Fitting a nanobody to a PqqA binding protein

A methionine sits on a helix of the PqqA binding protein from Alphaproteobacteria, an oily side chain with an acidic aspartate about one turn away on either side. That mix of grease and charge is the site for this ranked series of nanobody variants.

Target sequence: MTAIAAVDTVPAFNRGFRLRHDPVRQAWVVLAPERLFLLDEPAVEILKLVDGVRSVPAIVDALAIRYDAPREAIAADVEAMLRDLADKGAIRL

Starting nanobody: QLQLVESGGGLVQAGGSMRLSCAASRNIRTWYVGWHRQAPGKQRELVAKILFAFPSYADSVKGRFTISRDNTKNTVYLQMNSLKVEDTAVYYCAAEESLDDEVYWGQGTQVTVSS

Every verdict on binding comes from a predicted interface, so structures and outcomes alike are computed, not measured. Residues are numbered sequentially along each chain, without an antibody numbering scheme, and mutations are always in the binder.

At the start, the binder's CDR2 loop covers that methionine, target M81, and nearby helical residues. CDR1 meets target D77 and A80, while CDR3 reaches from target D84 and K88 across to the strand residues V30, R35 and F37.

Could L99N boost the nanobody's affinity for the target? Prediction: no, it likely reduces binding. In CDR3, L99 rests against the target's V30, F37 and L85, whereas the asparagine variant cannot be placed with confidence. A polar amide is probably a poor match for this oily patch.

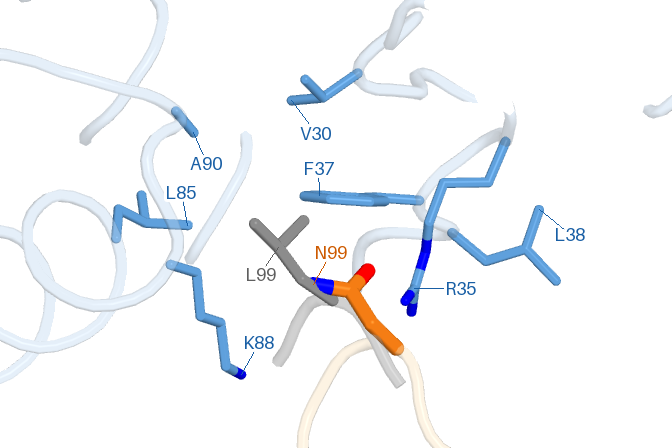
L99N near target V30, F37 and L85, with the old side chain in gray, the new one in orange and target residues in blue. These views use one predicted model apiece and draw its polar contacts as dashes; some don't hold up in repeat predictions, and the text doesn't count them.

Is there any binding benefit from F54M? Prediction: none, it is an expected liability. F54 in CDR2 lies against target P42 and Y67, and this variant yields no reliable model of the complex. Proline and tyrosine both pair well with aromatic rings, which may be what methionine lacks.

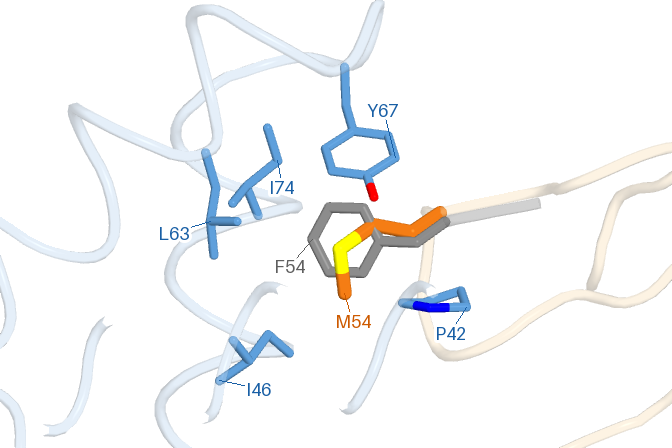
F54M beside target P42, I46 and Y67.

Would the S98Q design bind more weakly than the running best, or more strongly? Prediction: more strongly, most likely. This CDR3 position gives up serine's hydrogen bond to target D84 and keeps its backbone hydrogen bond to target K88. Those contacts do not explain the gain. S98Q is carried forward.

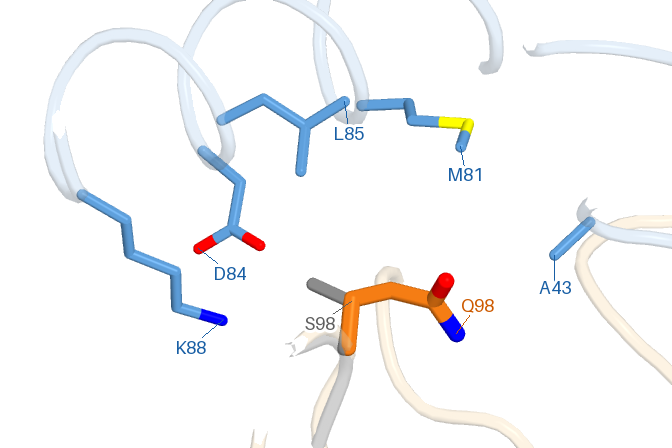
S98Q among target A43, M81, D84 and K88.

Could T30Y with L99F strengthen binding? Prediction: no, the pair likely reduces it sharply. T30 in CDR1 normally touches target A80 and D84, and binder L99 meets target V30, F37 and L85. With both replaced, no trustworthy arrangement emerges. The rings may be too bulky, though neither mutation can be blamed alone.

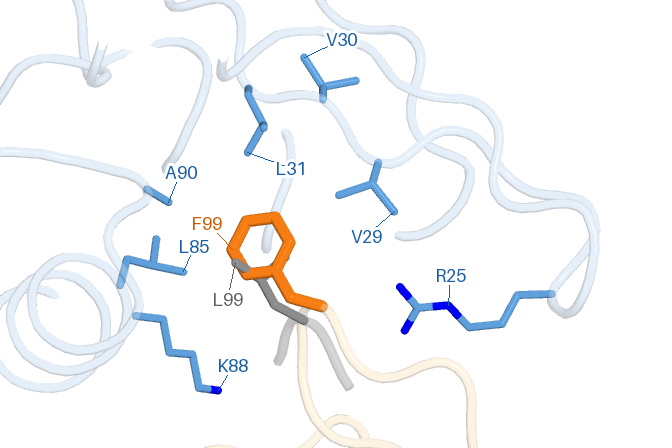
L99F with target V30, L31, L85 and K88.

Does any benefit come from Y32S with F52L? Prediction: yes, a computed gain. In CDR1, S32 forms a hydrogen bond to target D40, where tyrosine simply leans on it. In CDR2, L52 keeps phenylalanine's contacts with target D77 and M81, and elsewhere binder E97 settles against target K88. Smaller side chains may let the loops seat better, but the credit belongs to the pair. Both join S98Q in the running best.

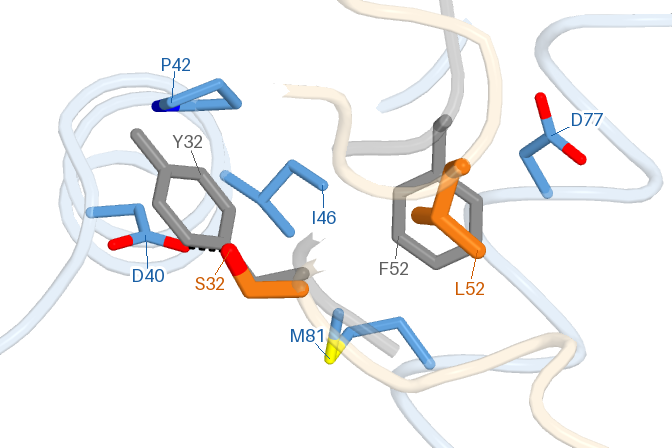
F52L and Y32S with target D40, D77 and M81.

Would F54M with Q98F make binding weaker or stronger? Prediction: weaker, most likely. F98 keeps the backbone bond to target K88 and adds contacts with L39, A43, L47, M81 and L85. However, M54 loses target P42 while retaining I46 and Y67, and binder R29 and T30 lose target A80 and D84, respectively. New packing in one loop may come at the expense of others, although the two mutations are not separated here.

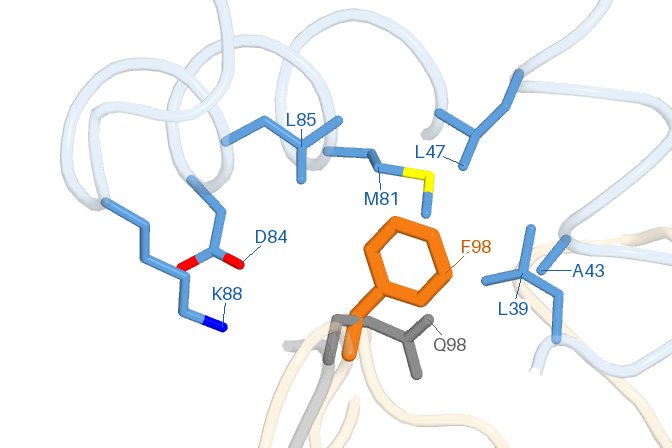
Q98F among target L39, A43, L47, M81 and L85.

Could L99M raise affinity? Prediction: yes, it likely boosts binding. Methionine keeps leucine's contacts with target V30, F37 and L85 and extends to F17, L39 and A90. Its longer, flexible chain seems to fill this hydrophobic pocket more fully. Binder T30 also gains target M81, binder L51 gains target D40, and binder Q98 forms a hydrogen bond to that aspartate's backbone, while binder F54 slips off target I46. The running best now includes L99M.

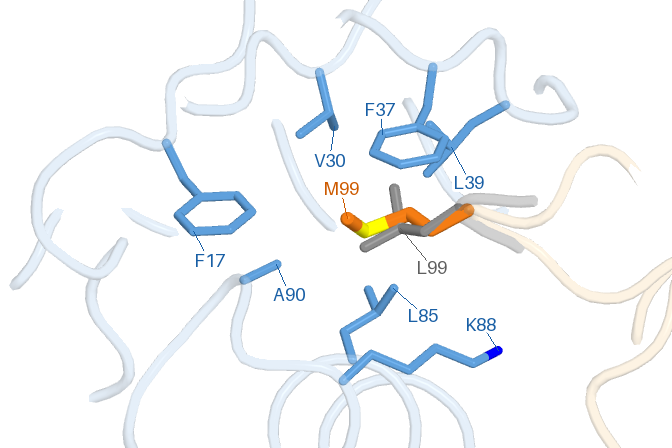
L99M surrounded by target F17, V30, F37, L39, L85 and A90.

Is anything gained from L51M? Prediction: no, it is a modelled liability. L51 in CDR2 touches target D40, P42, A43 and M81, and methionine drops A43. Binder Q98 also loses its packing against target D40 and A43, and binder M99 loses target L39. Leucine's compact shape may help the neighbouring CDR3 sit properly.

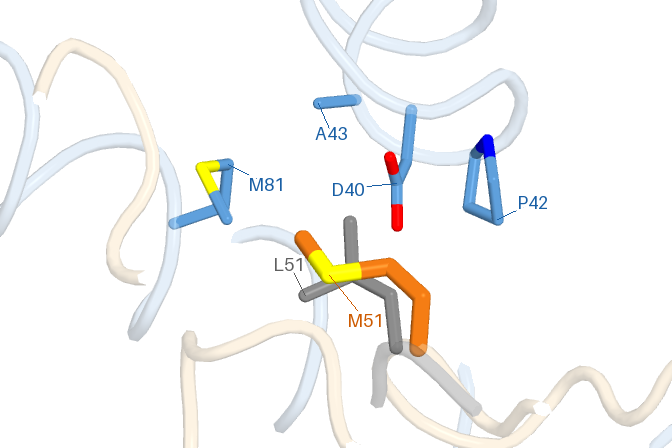
L51M with target D40, P42, A43 and M81.

Would F54M alone bind more weakly or more strongly than the present running best? Prediction: more weakly, most likely. Both side chains reach target P42 and Y67, so the partners alone do not explain the difference. A flat ring plausibly covers them better than a thin, flexible chain.

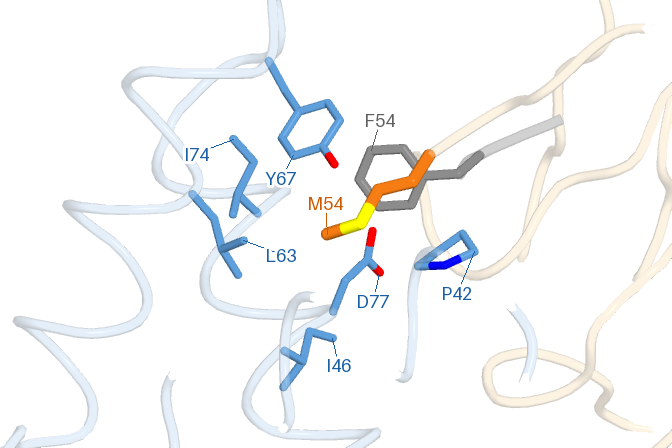
F54M near target P42, Y67 and I74.

Could L52Y with E97Y improve binding? Prediction: no, it likely falls a long way. Y52 adds target I46 to D77 and M81, but binder T30, L51 and Q98 all come away from M81. In CDR3, Y97 removes a like-charge pairing with target D84 and hydrogen bonds to it instead, while sacrificing the salt bridge to target K88. This design alone cannot divide the cost between the mutations.

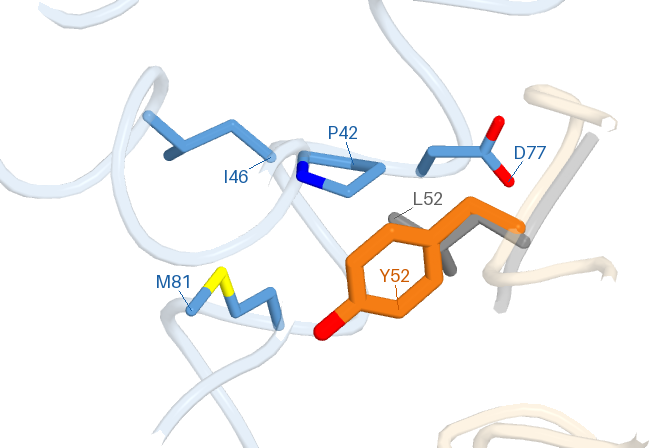
L52Y beside target P42, I46, D77 and M81.

Does L52V bring any binding benefit? Prediction: none, it is a large expected liability. Valine touches target I46 and D77 but no longer reaches M81. Binder L51 loses target D40 and M81, and binder Q98 loses its bond to the D40 backbone. Valine appears too short to hold this region together.

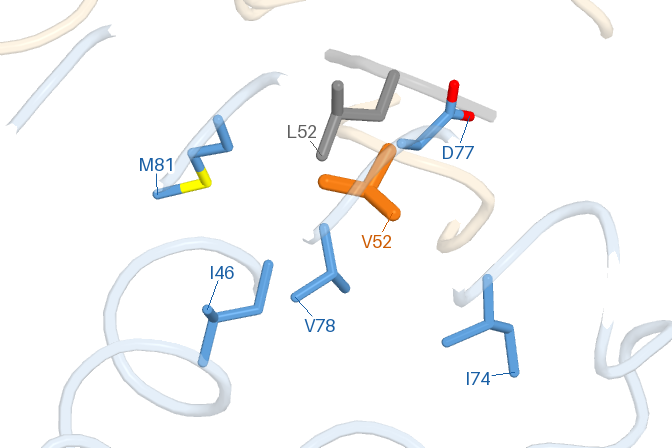
L52V with target I46, D77 and M81.

Would L51M with F54R bind more weakly or more strongly? Prediction: more weakly, most likely. R54 stays against target P42 and Y67, adding a hydrogen bond to Y67 and salt bridges to E41 and E45. Meanwhile M51 loses target A43 and M81, and binder M99 loses target F17 and V30. Since L51M is unfavorable by itself, arginine's own effect remains open.

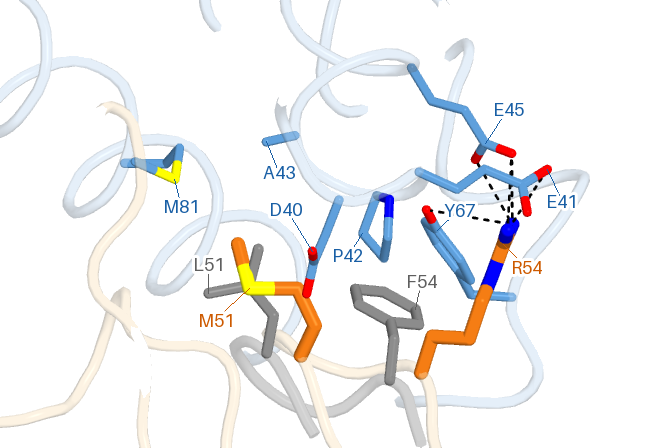
F54R and L51M with target D40, E41, P42, E45 and Y67.

Could L52I boost affinity? Prediction: no, it likely reduces binding. Isoleucine meets target D77 and M81 just as leucine does, yet binder M99 loses target V30. The two side chains are the same size, so branching next to the backbone may shift how the nanobody sits.

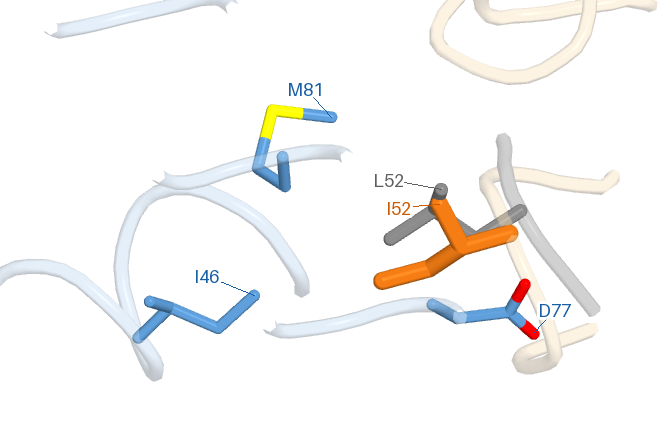
L52I beside target I46, D77 and M81.

Is there any benefit from L52D? Prediction: none, it is a severe computed liability. Leucine lies against target D77 and M81, while the aspartate variant has no dependable bound model. A negative charge would probably be repelled by D77 and be costly to bury beside M81.

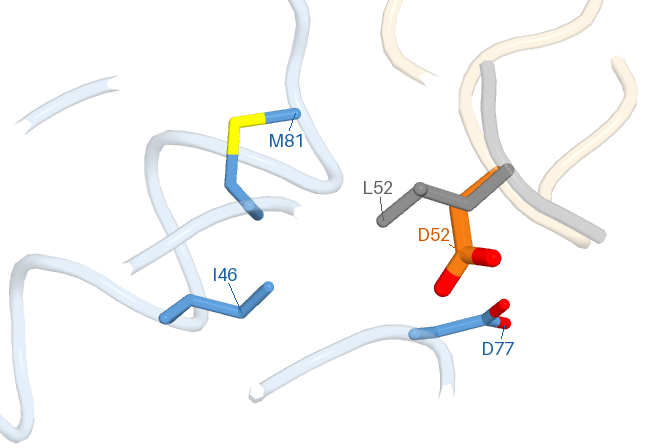
L52D laid onto the earlier design's pose, with target I46, D77 and M81.

Would K49Y leave binding weaker or stronger? Prediction: much weaker, most likely. K49 in CDR2 forms a salt bridge with target D40, and tyrosine keeps the touch without the charge. Binder L51 loses D40, binder Q98 loses its bond to that residue's backbone, and binder T30 loses target M81. The charge pair seems to anchor the contacts around it.

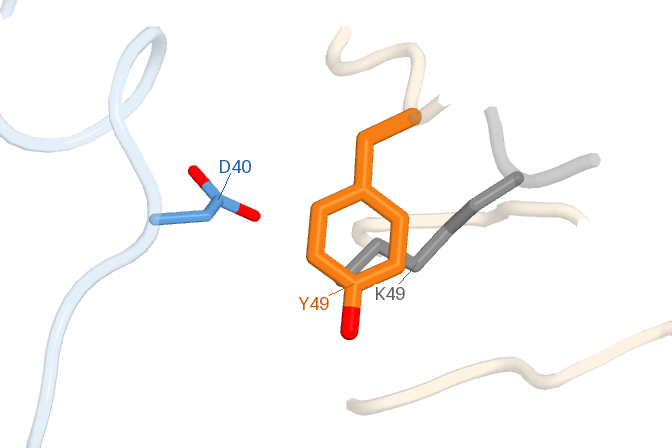
K49Y next to target D40.

Could L52Y on its own strengthen binding? Prediction: no, it likely weakens it greatly. Tyrosine again adds target I46 to D77 and M81, and binder T30, L51 and Q98 again lose M81. These losses therefore do not require E97Y. The long, hydroxyl-tipped ring may prop its neighbours away from the helix.

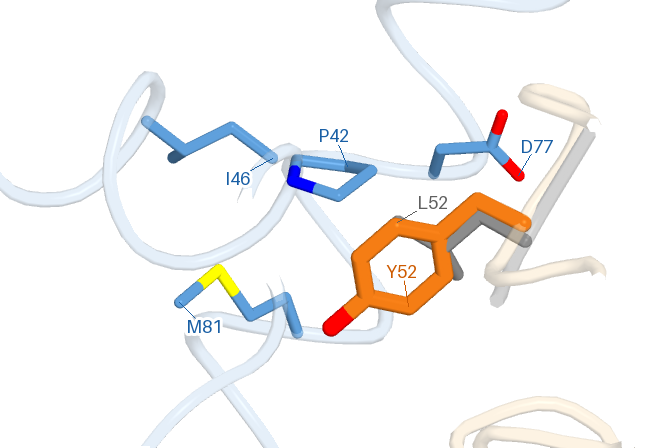
L52Y with target P42, I46, D77 and M81.

Does T30I offer any binding benefit? Prediction: none, it is a major modelled liability. Isoleucine keeps target A80 and D84 but loses M81. Binder E97 no longer nestles against target K88, and binder Q98 loses both its packing with target D40 and its bond to that backbone. A larger, wholly nonpolar side chain may fit poorly beside D84.

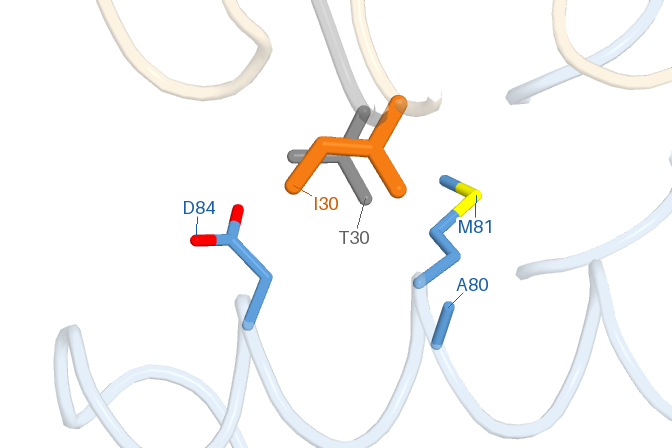
T30I beside target A80, M81 and D84.

Would R29K with F54M bind more weakly than the running best, or more strongly? Prediction: more weakly, most likely. In CDR1, K29 keeps target A80 but lacks arginine's salt bridge to D77, perhaps because it is shorter. M54 still meets target P42 and Y67. F54M is unfavorable alone, so the cost of R29K is uncertain.

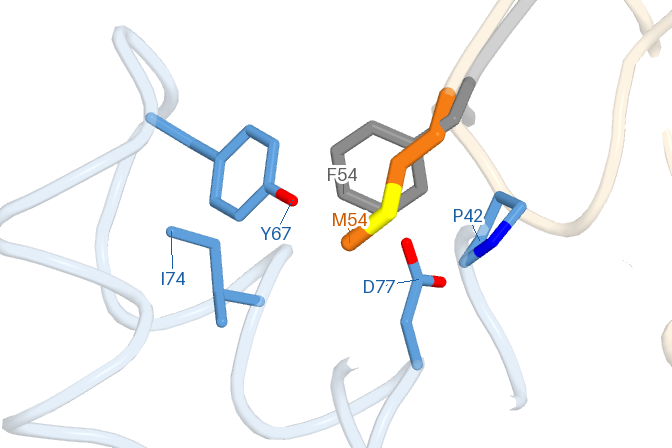
F54M with target P42, Y67, I74 and D77.

The best design overall carries Y32S, F52L, S98Q and L99M. Its predicted binding is far better than the start's, and its interface is modelled with confidence.

Final sequence: QLQLVESGGGLVQAGGSMRLSCAASRNIRTWSVGWHRQAPGKQRELVAKILLAFPSYADSVKGRFTISRDNTKNTVYLQMNSLKVEDTAVYYCAAEEQMDDEVYWGQGTQVTVSS

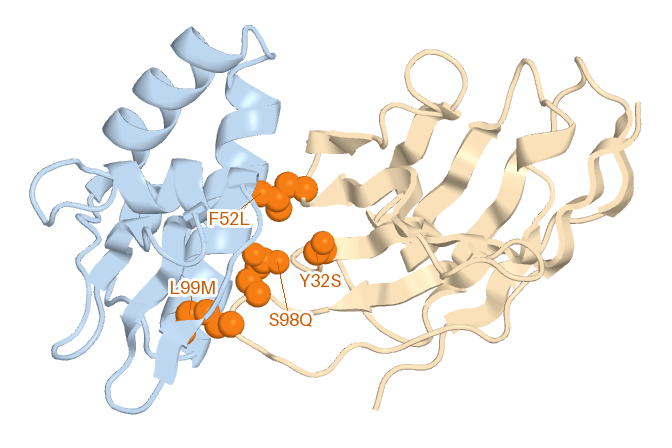
The whole final complex, with the target in pale blue, the binder in pale orange and side chains that differ from the start as orange spheres.

For this target, the predictions favor closely fitted hydrophobic side chains in two places. The pocket around target F17, V30, F37 and L85 prefers a flexible methionine at binder position 99 over leucine or asparagine. Around target M81, the favored set is a small threonine at binder position 30 and leucines at 51 and 52, with phenylalanine at 54 covering nearby target P42 and Y67.

Polar contacts frame that core. Target D40 is best served by binder K49, with hydrogen bonds from S32 and Q98. The best model also keeps salt bridges from binder R29, E97 and D101 to target D77, K88 and R35, respectively, though none is tested in isolation.

The predictions argue against removing the charge at binder position 49, putting isoleucine at 30, or using methionine at 51 or 54. At 52, they disfavor aspartate, tyrosine and side chains branched next to the backbone. Above all, they favor side chains that fit their own spot while leaving their neighbours seated on target M81 and D40.